User: How can a nanobody satisfy a site that mixes greasy side chains with tyrosines, amides and charges? It has to cover nonpolar surface without stranding polar groups away from water. The target here is a polyketide cyclase.

Target sequence: MTKKEIAESFLKIASAGKVREAYEKYVHADFIHHNTYYKGDRETLLKGMEENTQQFPNKKYETLRMLEDGDLVTVHGKVTLGNKIFGVIHIFRFENEKIAEEWEASQEMLKDSPNENSIF

Starting nanobody: QVQLQESGGGLVQAGGSLRLSCTTSGFTFSNSLISWFRQAPGEEREFVGEIFPSGSGTRYADSVKGRFTISRDNAKNTFYLQMNSLKTEDTAVYYCARKNIIKIFGGFISEIGPWGQGTQVTVSS

Folding the sequences together gives this model.
């Protein structure tokens, strides 16, 4: 599988609620991540994602754009949570065809945004 | 419904100690960030400190660092603010608030609220 295919498959399986399965398949044992809220180790984020799946069982994820440069894959996606929509960007760094590191950014789509092009 | 209730406020002399409680219901306790704020008369609400989701630690405003400690008791669905070495400038109504951390498929968003009703702390000289 290509790095892009791995990133997309990870996102698809995790968004369907099979978070631990996605981590076991595609995520490096020494995985680290960057965010404001959680410690940066693999298990802490995995547990946080499992809890969020229980909290939001009907969330949807759509892949819109993907870029690849060396060991980095950037995925631009759309997340729907009930009546809220978010644009999300993930950057994954790969080692040996496994996700070893992650960065993320997101913004909410506003109904009455002045930007006629939307956030997508 | 999500509810938060502060308690444990009162009158205390400078240099003394007091422990506030924030009892919670109606949400997933371990997946929430709880923030403490305070508001003195005529002032805006000021950040005091917060406890991150389970296992991720705490942080504090510089004005209280080293004197205040936040902890949680998962069995009682309760968060605590331990206040030591109290000063007259710590006099305020203290509030706890939930920040709901939503993992949006590898990203995060947060929504603050609801707030508790507040508990008065008065530090006399």
């Amino acid at each position: 599988m290509t790095k892009k295919e791995i990133a997309e498959s990870f996102l698809k399986i995790a968004s369907a609620g099979k978070v631990r399965e996605a981590y076991e398949k595609y995520v490096h044992a020494d995985f680290i991540h960057h965010n404001t809220y959680y410690k940066g180790d693999r298990e802490t984020l995995l547990k946080g994602m499992e809890e969020n799946t229980q909290q939001f069982p009907n969330k949807k994820y759509e892949t819109l754009r993907m870029l690849e440069d060396g060991d980095l894959v950037t995925v631009h996606g759309k997340v729907t949570l009930g009546n809220k929509i978010f644009g999300v960007i993930h950057i994954f760094r790969f080692e040996n065809e496994k996700i070893a590191e992650e960065w993320e950014a997101s913004q909410e789509m506003l109904k009455d945004s002045p930007n006629e092009n939307s956030i997508f | 419904q999500v509810q938060l209730q502060e308690s444990g406020g009162g009158l205390v002399q400078a240099g003394g100690s007091l422990r506030l409680s924030c009892t919670t219901s109606g949400f997933t306790f371990s997946n929430s960030l709880i923030s403490w704020f305070r508001q003195a008369p005529g002032e805006e609400r000021e950040f005091v400190g917060e406890i991150f989701p389970s296992g991720s630690g705490t942080r504090y405003a510089d004005s209280v660092k080293g004197r205040f400690t936040i902890s949680r008791d998962n069995a009682k669905n309760t968060f605590y603010l331990q206040m030591n070495s109290l000063k007259t400038e710590d006099t305020a109504v203290y509030y706890c608030a939930r920040k709901n951390i939503i993992k949006i498929f590898g990203g995060f968003i947060s929504e603050i609220g609801p707030w508790g009703q507040g508990t008065q702390v008065t530090v006399s000289s």

Reply: At the start, the binder's CDR3 lays hydrophobic side chains against the target's helices and strands, while CDR1 and CDR2 meet the target loop carrying Y37 and Y38. All structures and changes in binding discussed here are computed by a model, not measured. Each design is compared with the best so far, the incumbent.

User: What does L33Y do in CDR1?

Reply: Predicted affinity is essentially unchanged, so the starting design remains the incumbent. Binder L33 rests against target Y37. The tyrosine variant cannot be placed reliably, so whether it keeps that contact is unknown.

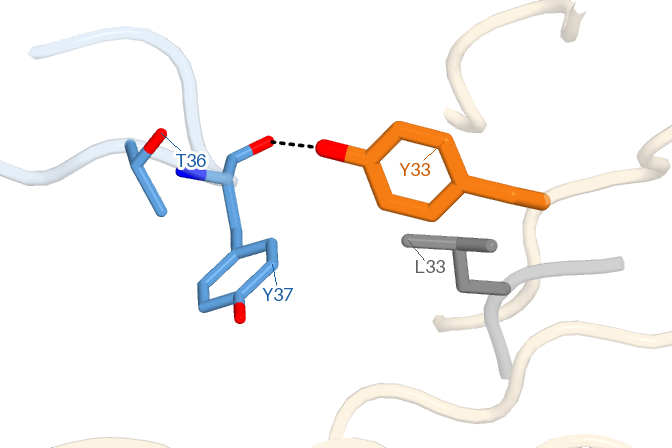
L33Y beside target T36 and Y37, with the old side chain gray, the new one orange and target residues blue. These views use one predicted model apiece and draw its polar contacts as dashes; the text follows the consensus of the predictions, so the two can differ.

User: And I101M in CDR3?

Reply: Predicted affinity decreases, and isoleucine stays. Binder I101 lies against target Y37 and Y38, and its backbone hydrogen-bonds to target N52. A branched side chain may brace those rings better than flexible methionine, though there is no dependable structure of the variant to check.

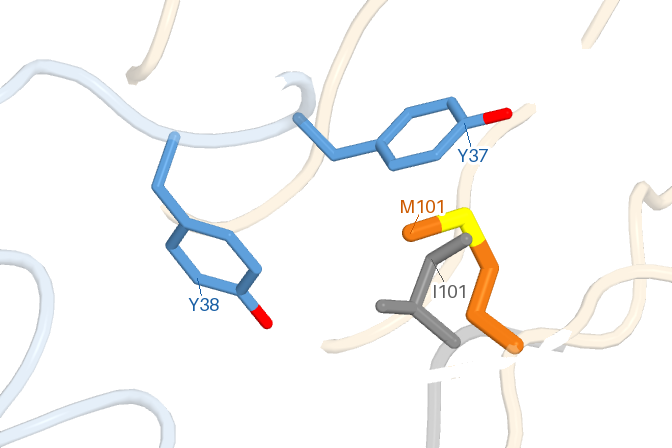
I101M next to target Y37 and Y38.

User: What about F108K?

Reply: This substitution decreases predicted affinity and is dropped. In CDR3, F108 contacts target N35, Y37, Y38, L45 and E104, with a backbone hydrogen bond to target S106. Lysine could in principle pair with the glutamate, but its placement is uncertain, and a charge may be costly where the ring sits.

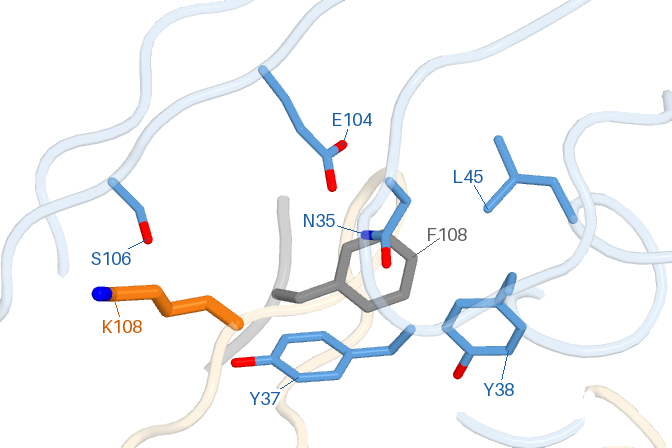
F108K among target N35, Y37, Y38, L45, E104 and S106.

User: How do F52R, K99M, F105V and G107D fare together?

Reply: They decrease predicted affinity, so the incumbent stands. Binder F52 in CDR2 meets target Y37, and binder F105 in CDR3 nestles among target L11, A14, S15 and Y61. Binder K99 and G107 only graze the target. Losing the aromatic rings or bringing aspartate near target E104 could hurt, but the new arrangement is unresolved and no substitution can be singled out.

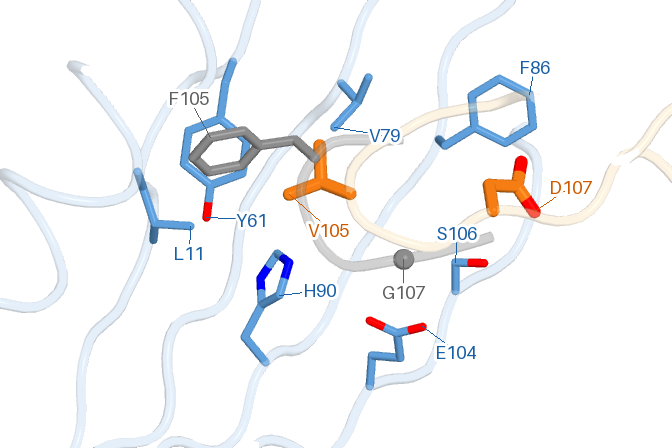
F105V and G107D overlaid on the incumbent's pose, near target L11, Y61, H90 and E104.

User: What does G107M do alone?

Reply: Predicted affinity decreases, and glycine is kept. Binder G107 lies just within reach of target H90 and E104. Methionine may crowd this stretch of CDR3 or restrict its backbone, though the variant gives no trustworthy geometry.

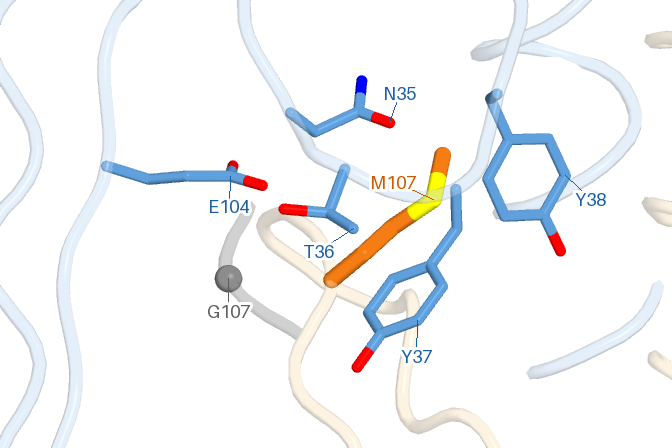
G107M overlaid on the incumbent's pose, near target N35, Y37, Y38 and E104.

User: And P53V, K103N, I104V and G106L?

Reply: The design is set aside because predicted affinity decreases. Binder P53 touches target Y38, binder K103 forms a salt bridge with target E104, and binder I104 covers target V79, L81, F86 and V88. Binder G106 makes only glancing contact. The substitutions remove a charge and shorten a hydrophobic side chain, among other changes, but without a reliable structure the cause stays open.

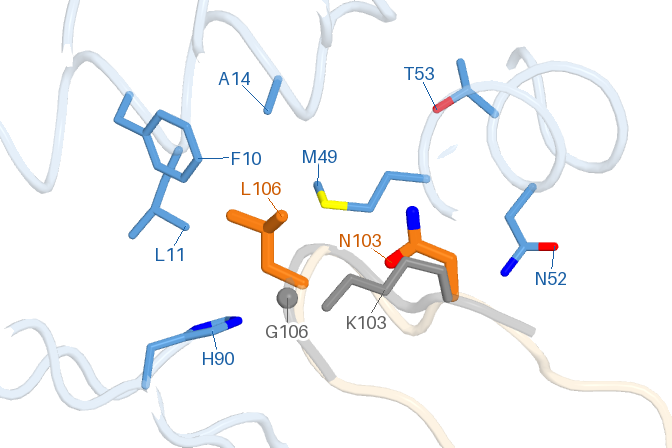
G106L and K103N with target F10, L11, M49, N52 and H90.

User: What happens with S30M?

Reply: Predicted affinity holds about level, and serine stays. In CDR1, S30 hydrogen-bonds to target E51, which methionine merely brushes. That bond appears to contribute little, perhaps because water can replace it.

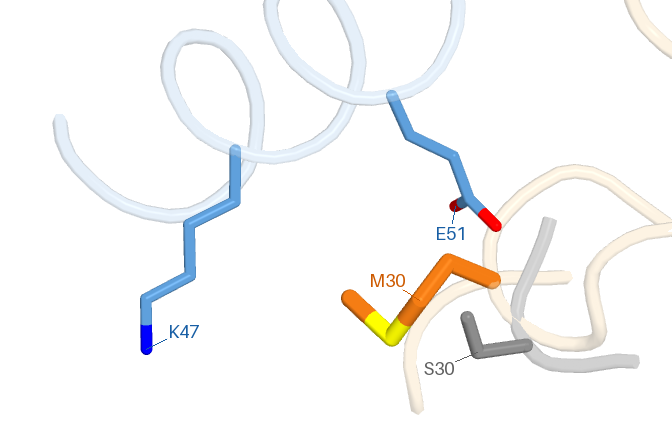
S30M near target K47 and E51.

User: What about N100Q, K103L, G106L and I112L, all in CDR3?

Reply: Predicted affinity increases, and this design becomes the incumbent. Binder position 103 gives up its salt bridge to target E104 and its contacts with target L45, M49 and N52; the leucine lies against target V79 and F86 instead. Binder L106 gains a backbone hydrogen bond to target E104. Binder Q100 loses the asparagine's hydrogen bond to target Q55, and position 112 has no persistent contact before or after.

The loop seems to reseat itself: binder I104 now meets target Y38, G48, M49 and N52, while binder F108 only skims target S106. The gain belongs to the set, and G106L also appears in a design whose predicted affinity decreases.

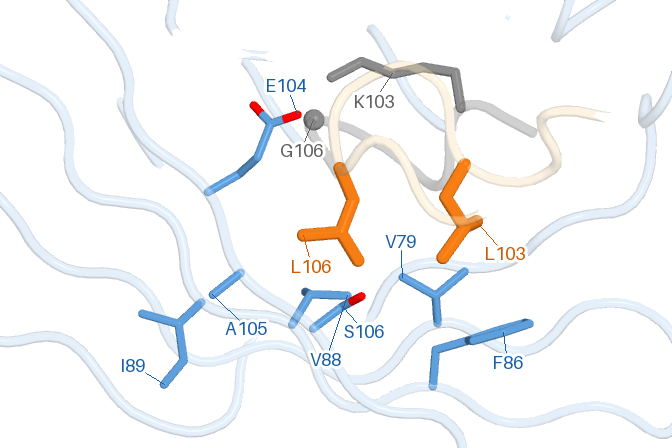
K103L and G106L with target V79, F86, V88, E104 and S106.

User: From there, what do S56R, I104Y, G107K and F108L do?

Reply: Predicted affinity decreases sharply, and none is carried forward. Binder S56 touches target Y38 and hydrogen-bonds to the backbone of target K39, while the backbone of binder G107 bonds to target E104. Larger side chains there and at binder I104 may disrupt a close fit; binder F108 has little contact to lose. The variant's binding mode is too uncertain to assign blame.

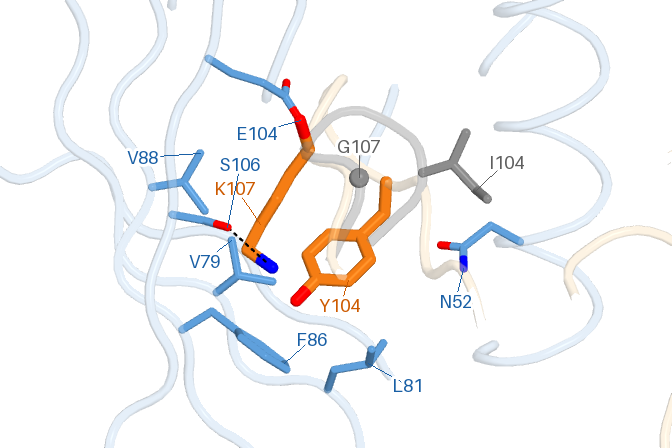
I104Y and G107K among target N52, V79, F86, E104 and S106.

User: And F108G by itself?

Reply: A large increase in predicted affinity makes this the new incumbent. The ring's faint contact with target S106 gives way to faint glycine contacts with target N35 and Y37. Elsewhere, binder I104 gains contact with target S106 and a backbone hydrogen bond to target K59, while binder L33 leaves target Y37.

Removing an underused ring plausibly lets the loop settle. F108K differs both in adding a charge and in replacing the ring while it is still well engaged.

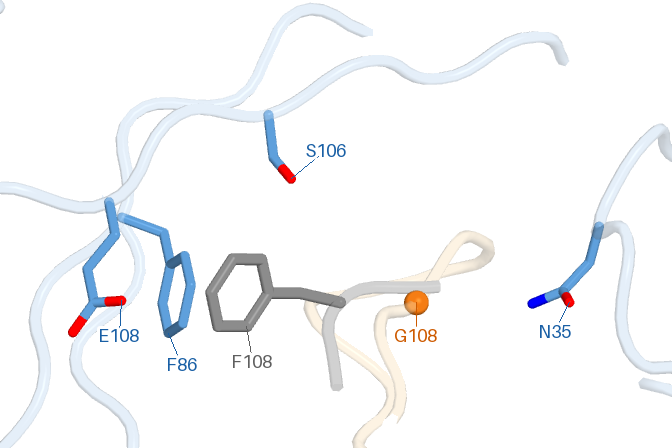
F108G near target N35, F86, S106 and E108.

User: What does F52I do in CDR2?

Reply: It decreases predicted affinity greatly, so phenylalanine stays. Isoleucine still reaches target Y37, but binder S56 loses both its contact with target Y38 and its hydrogen bond to the backbone of target K39. The flat ring may help position CDR2 as a whole.

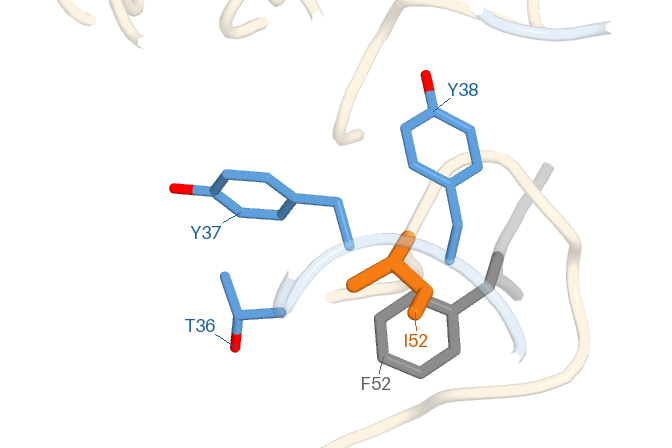
F52I beside target T36, Y37 and Y38.

User: How about S54G, Q100N, L106G and S110P?

Reply: Predicted affinity decreases steeply, and the incumbent holds. In the incumbent, binder L106 sits among target F10, F31, L45, M49 and E102, with backbone hydrogen bonds to target N35 and E104. Glycine keeps only the bond to N35. Proline at binder 110 loses serine's hydrogen bond to target Y37, and binder I104 lets go of target K59 and S106.

Binder N100 regains its bond to target Q55 and binder G54 grazes target T44, but these and other new contacts do not compensate. Emptying the hydrophobic pocket is a likely cost, though this design does not isolate it.

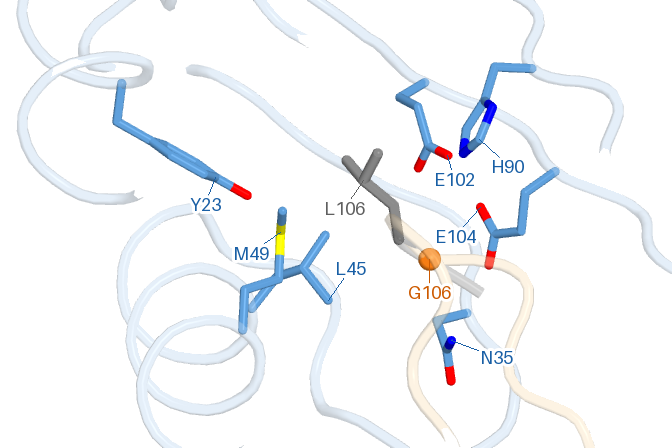
L106G among target N35, L45, M49, E102 and E104.

User: What happens with F52L?

Reply: The result is a large decrease in predicted affinity, so it is not kept. Leucine scarcely reaches target Y37, where the phenylalanine rests, and binder S30 loses its bond to target E51. Since S30M sheds that bond with little effect, and isoleucine also fares badly at 52, the missing aromatic ring is the likelier cause.

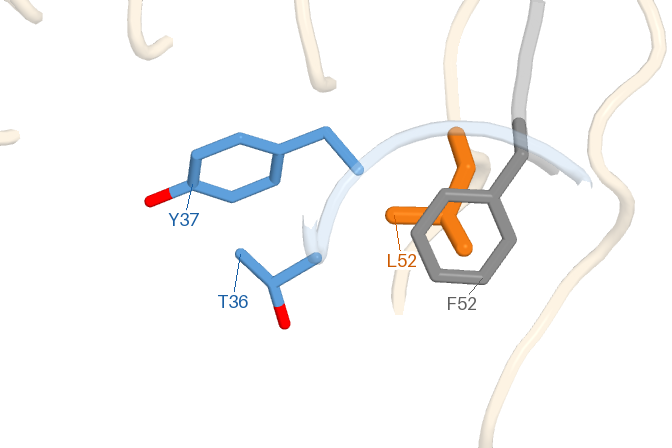
F52L beside target T36 and Y37.

User: And N31M, P53M, S110V and E111Y?

Reply: Together they decrease predicted affinity markedly and are discarded. Binder N31 loses hydrogen bonds to target Y38 and the backbone of target G48, binder S110 its hydrogen bond to target Y37, and binder E111 its salt bridge to target K84. Their replacements still touch those residues, suggesting that contact alone is a poor exchange for polar pairing. However, binder M53 and S56 also disengage from the target, and binder I104 loses its bond to target K59, so the causes are entangled.

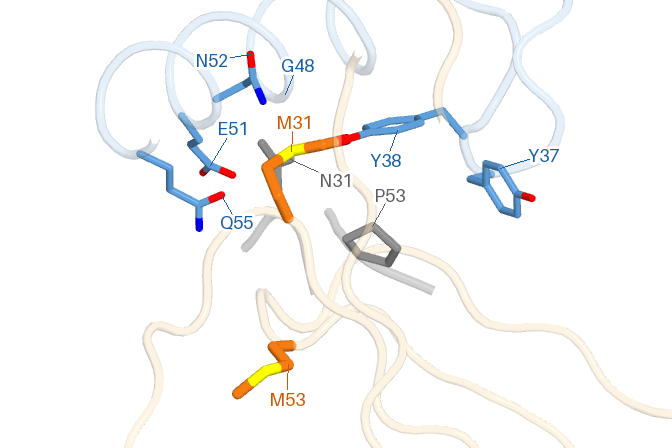
N31M and P53M with target Y37, Y38, G48, E51 and Q55.

User: What does G107T do?

Reply: Predicted affinity stays about the same, and the incumbent keeps glycine. Threonine preserves the backbone hydrogen bond to target E104, adds a side-chain bond to it, and sits against both it and target N35. The contacts do not explain why no gain follows.

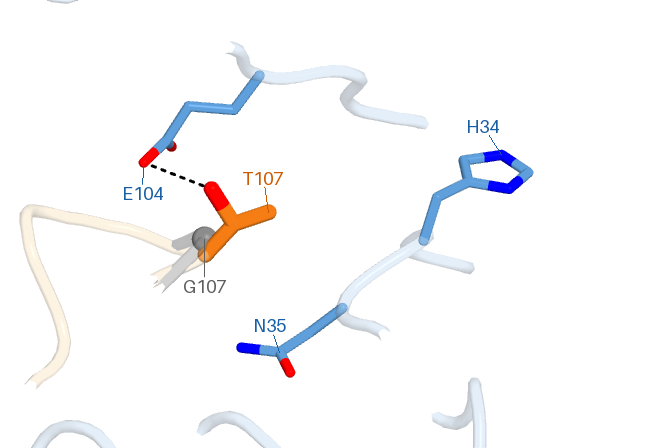
G107T near target H34, N35 and E104.

User: Which design is best overall?

Reply: The one carrying N100Q, K103L, G106L, F108G and I112L. Its predicted affinity is far above the start's, and its interface is modelled with confidence.

Its sequence: QVQLQESGGGLVQAGGSLRLSCTTSGFTFSNSLISWFRQAPGEEREFVGEIFPSGSGTRYADSVKGRFTISRDNAKNTFYLQMNSLKTEDTAVYYCARKQIILIFLGGISELGPWGQGTQVTVSS

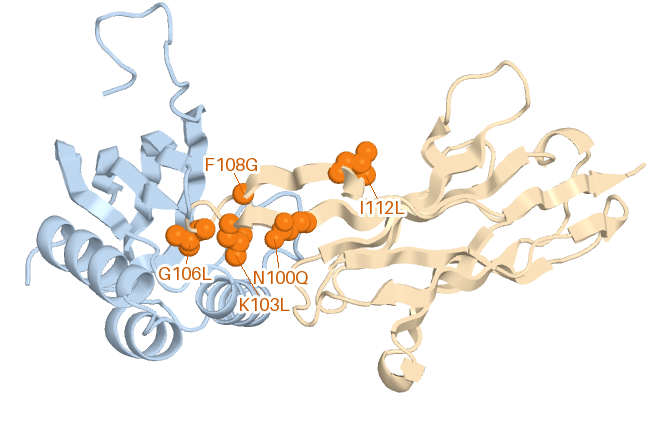
The final complex, with the target pale blue, the binder pale orange and side chains that differ from the start as orange spheres.

User: What does this target want from a binder?

Reply: The predictions favor a hydrophobic CDR3 whose backbone satisfies the site's polar groups. Binder L103 lies against target G48, M49 and N52, binder I104 against target V79 and F86, binder F105 among target L11, A14 and Y61, and binder L106 among target F10, F31 and L45. The backbone from 103 to 107 hydrogen-bonds to target N35, N52, K59 and E104. In this loop, glycine is strongly favored over phenylalanine at 108, and 107 tolerates threonine.

Around that core, the predictions favor aromatic F52 and branched I101 on the binder against the target's tyrosine loop. They also support keeping binder N31, S56, S110 and E111 as polar partners, though that evidence comes from grouped substitutions. Binder position 30 is more forgiving. The changes to avoid, as modelled, are aliphatic replacements at 52 and, less certainly, new charges at 107 or 108, smaller side chains at 105 or 106, and trading paired polar groups for bulk.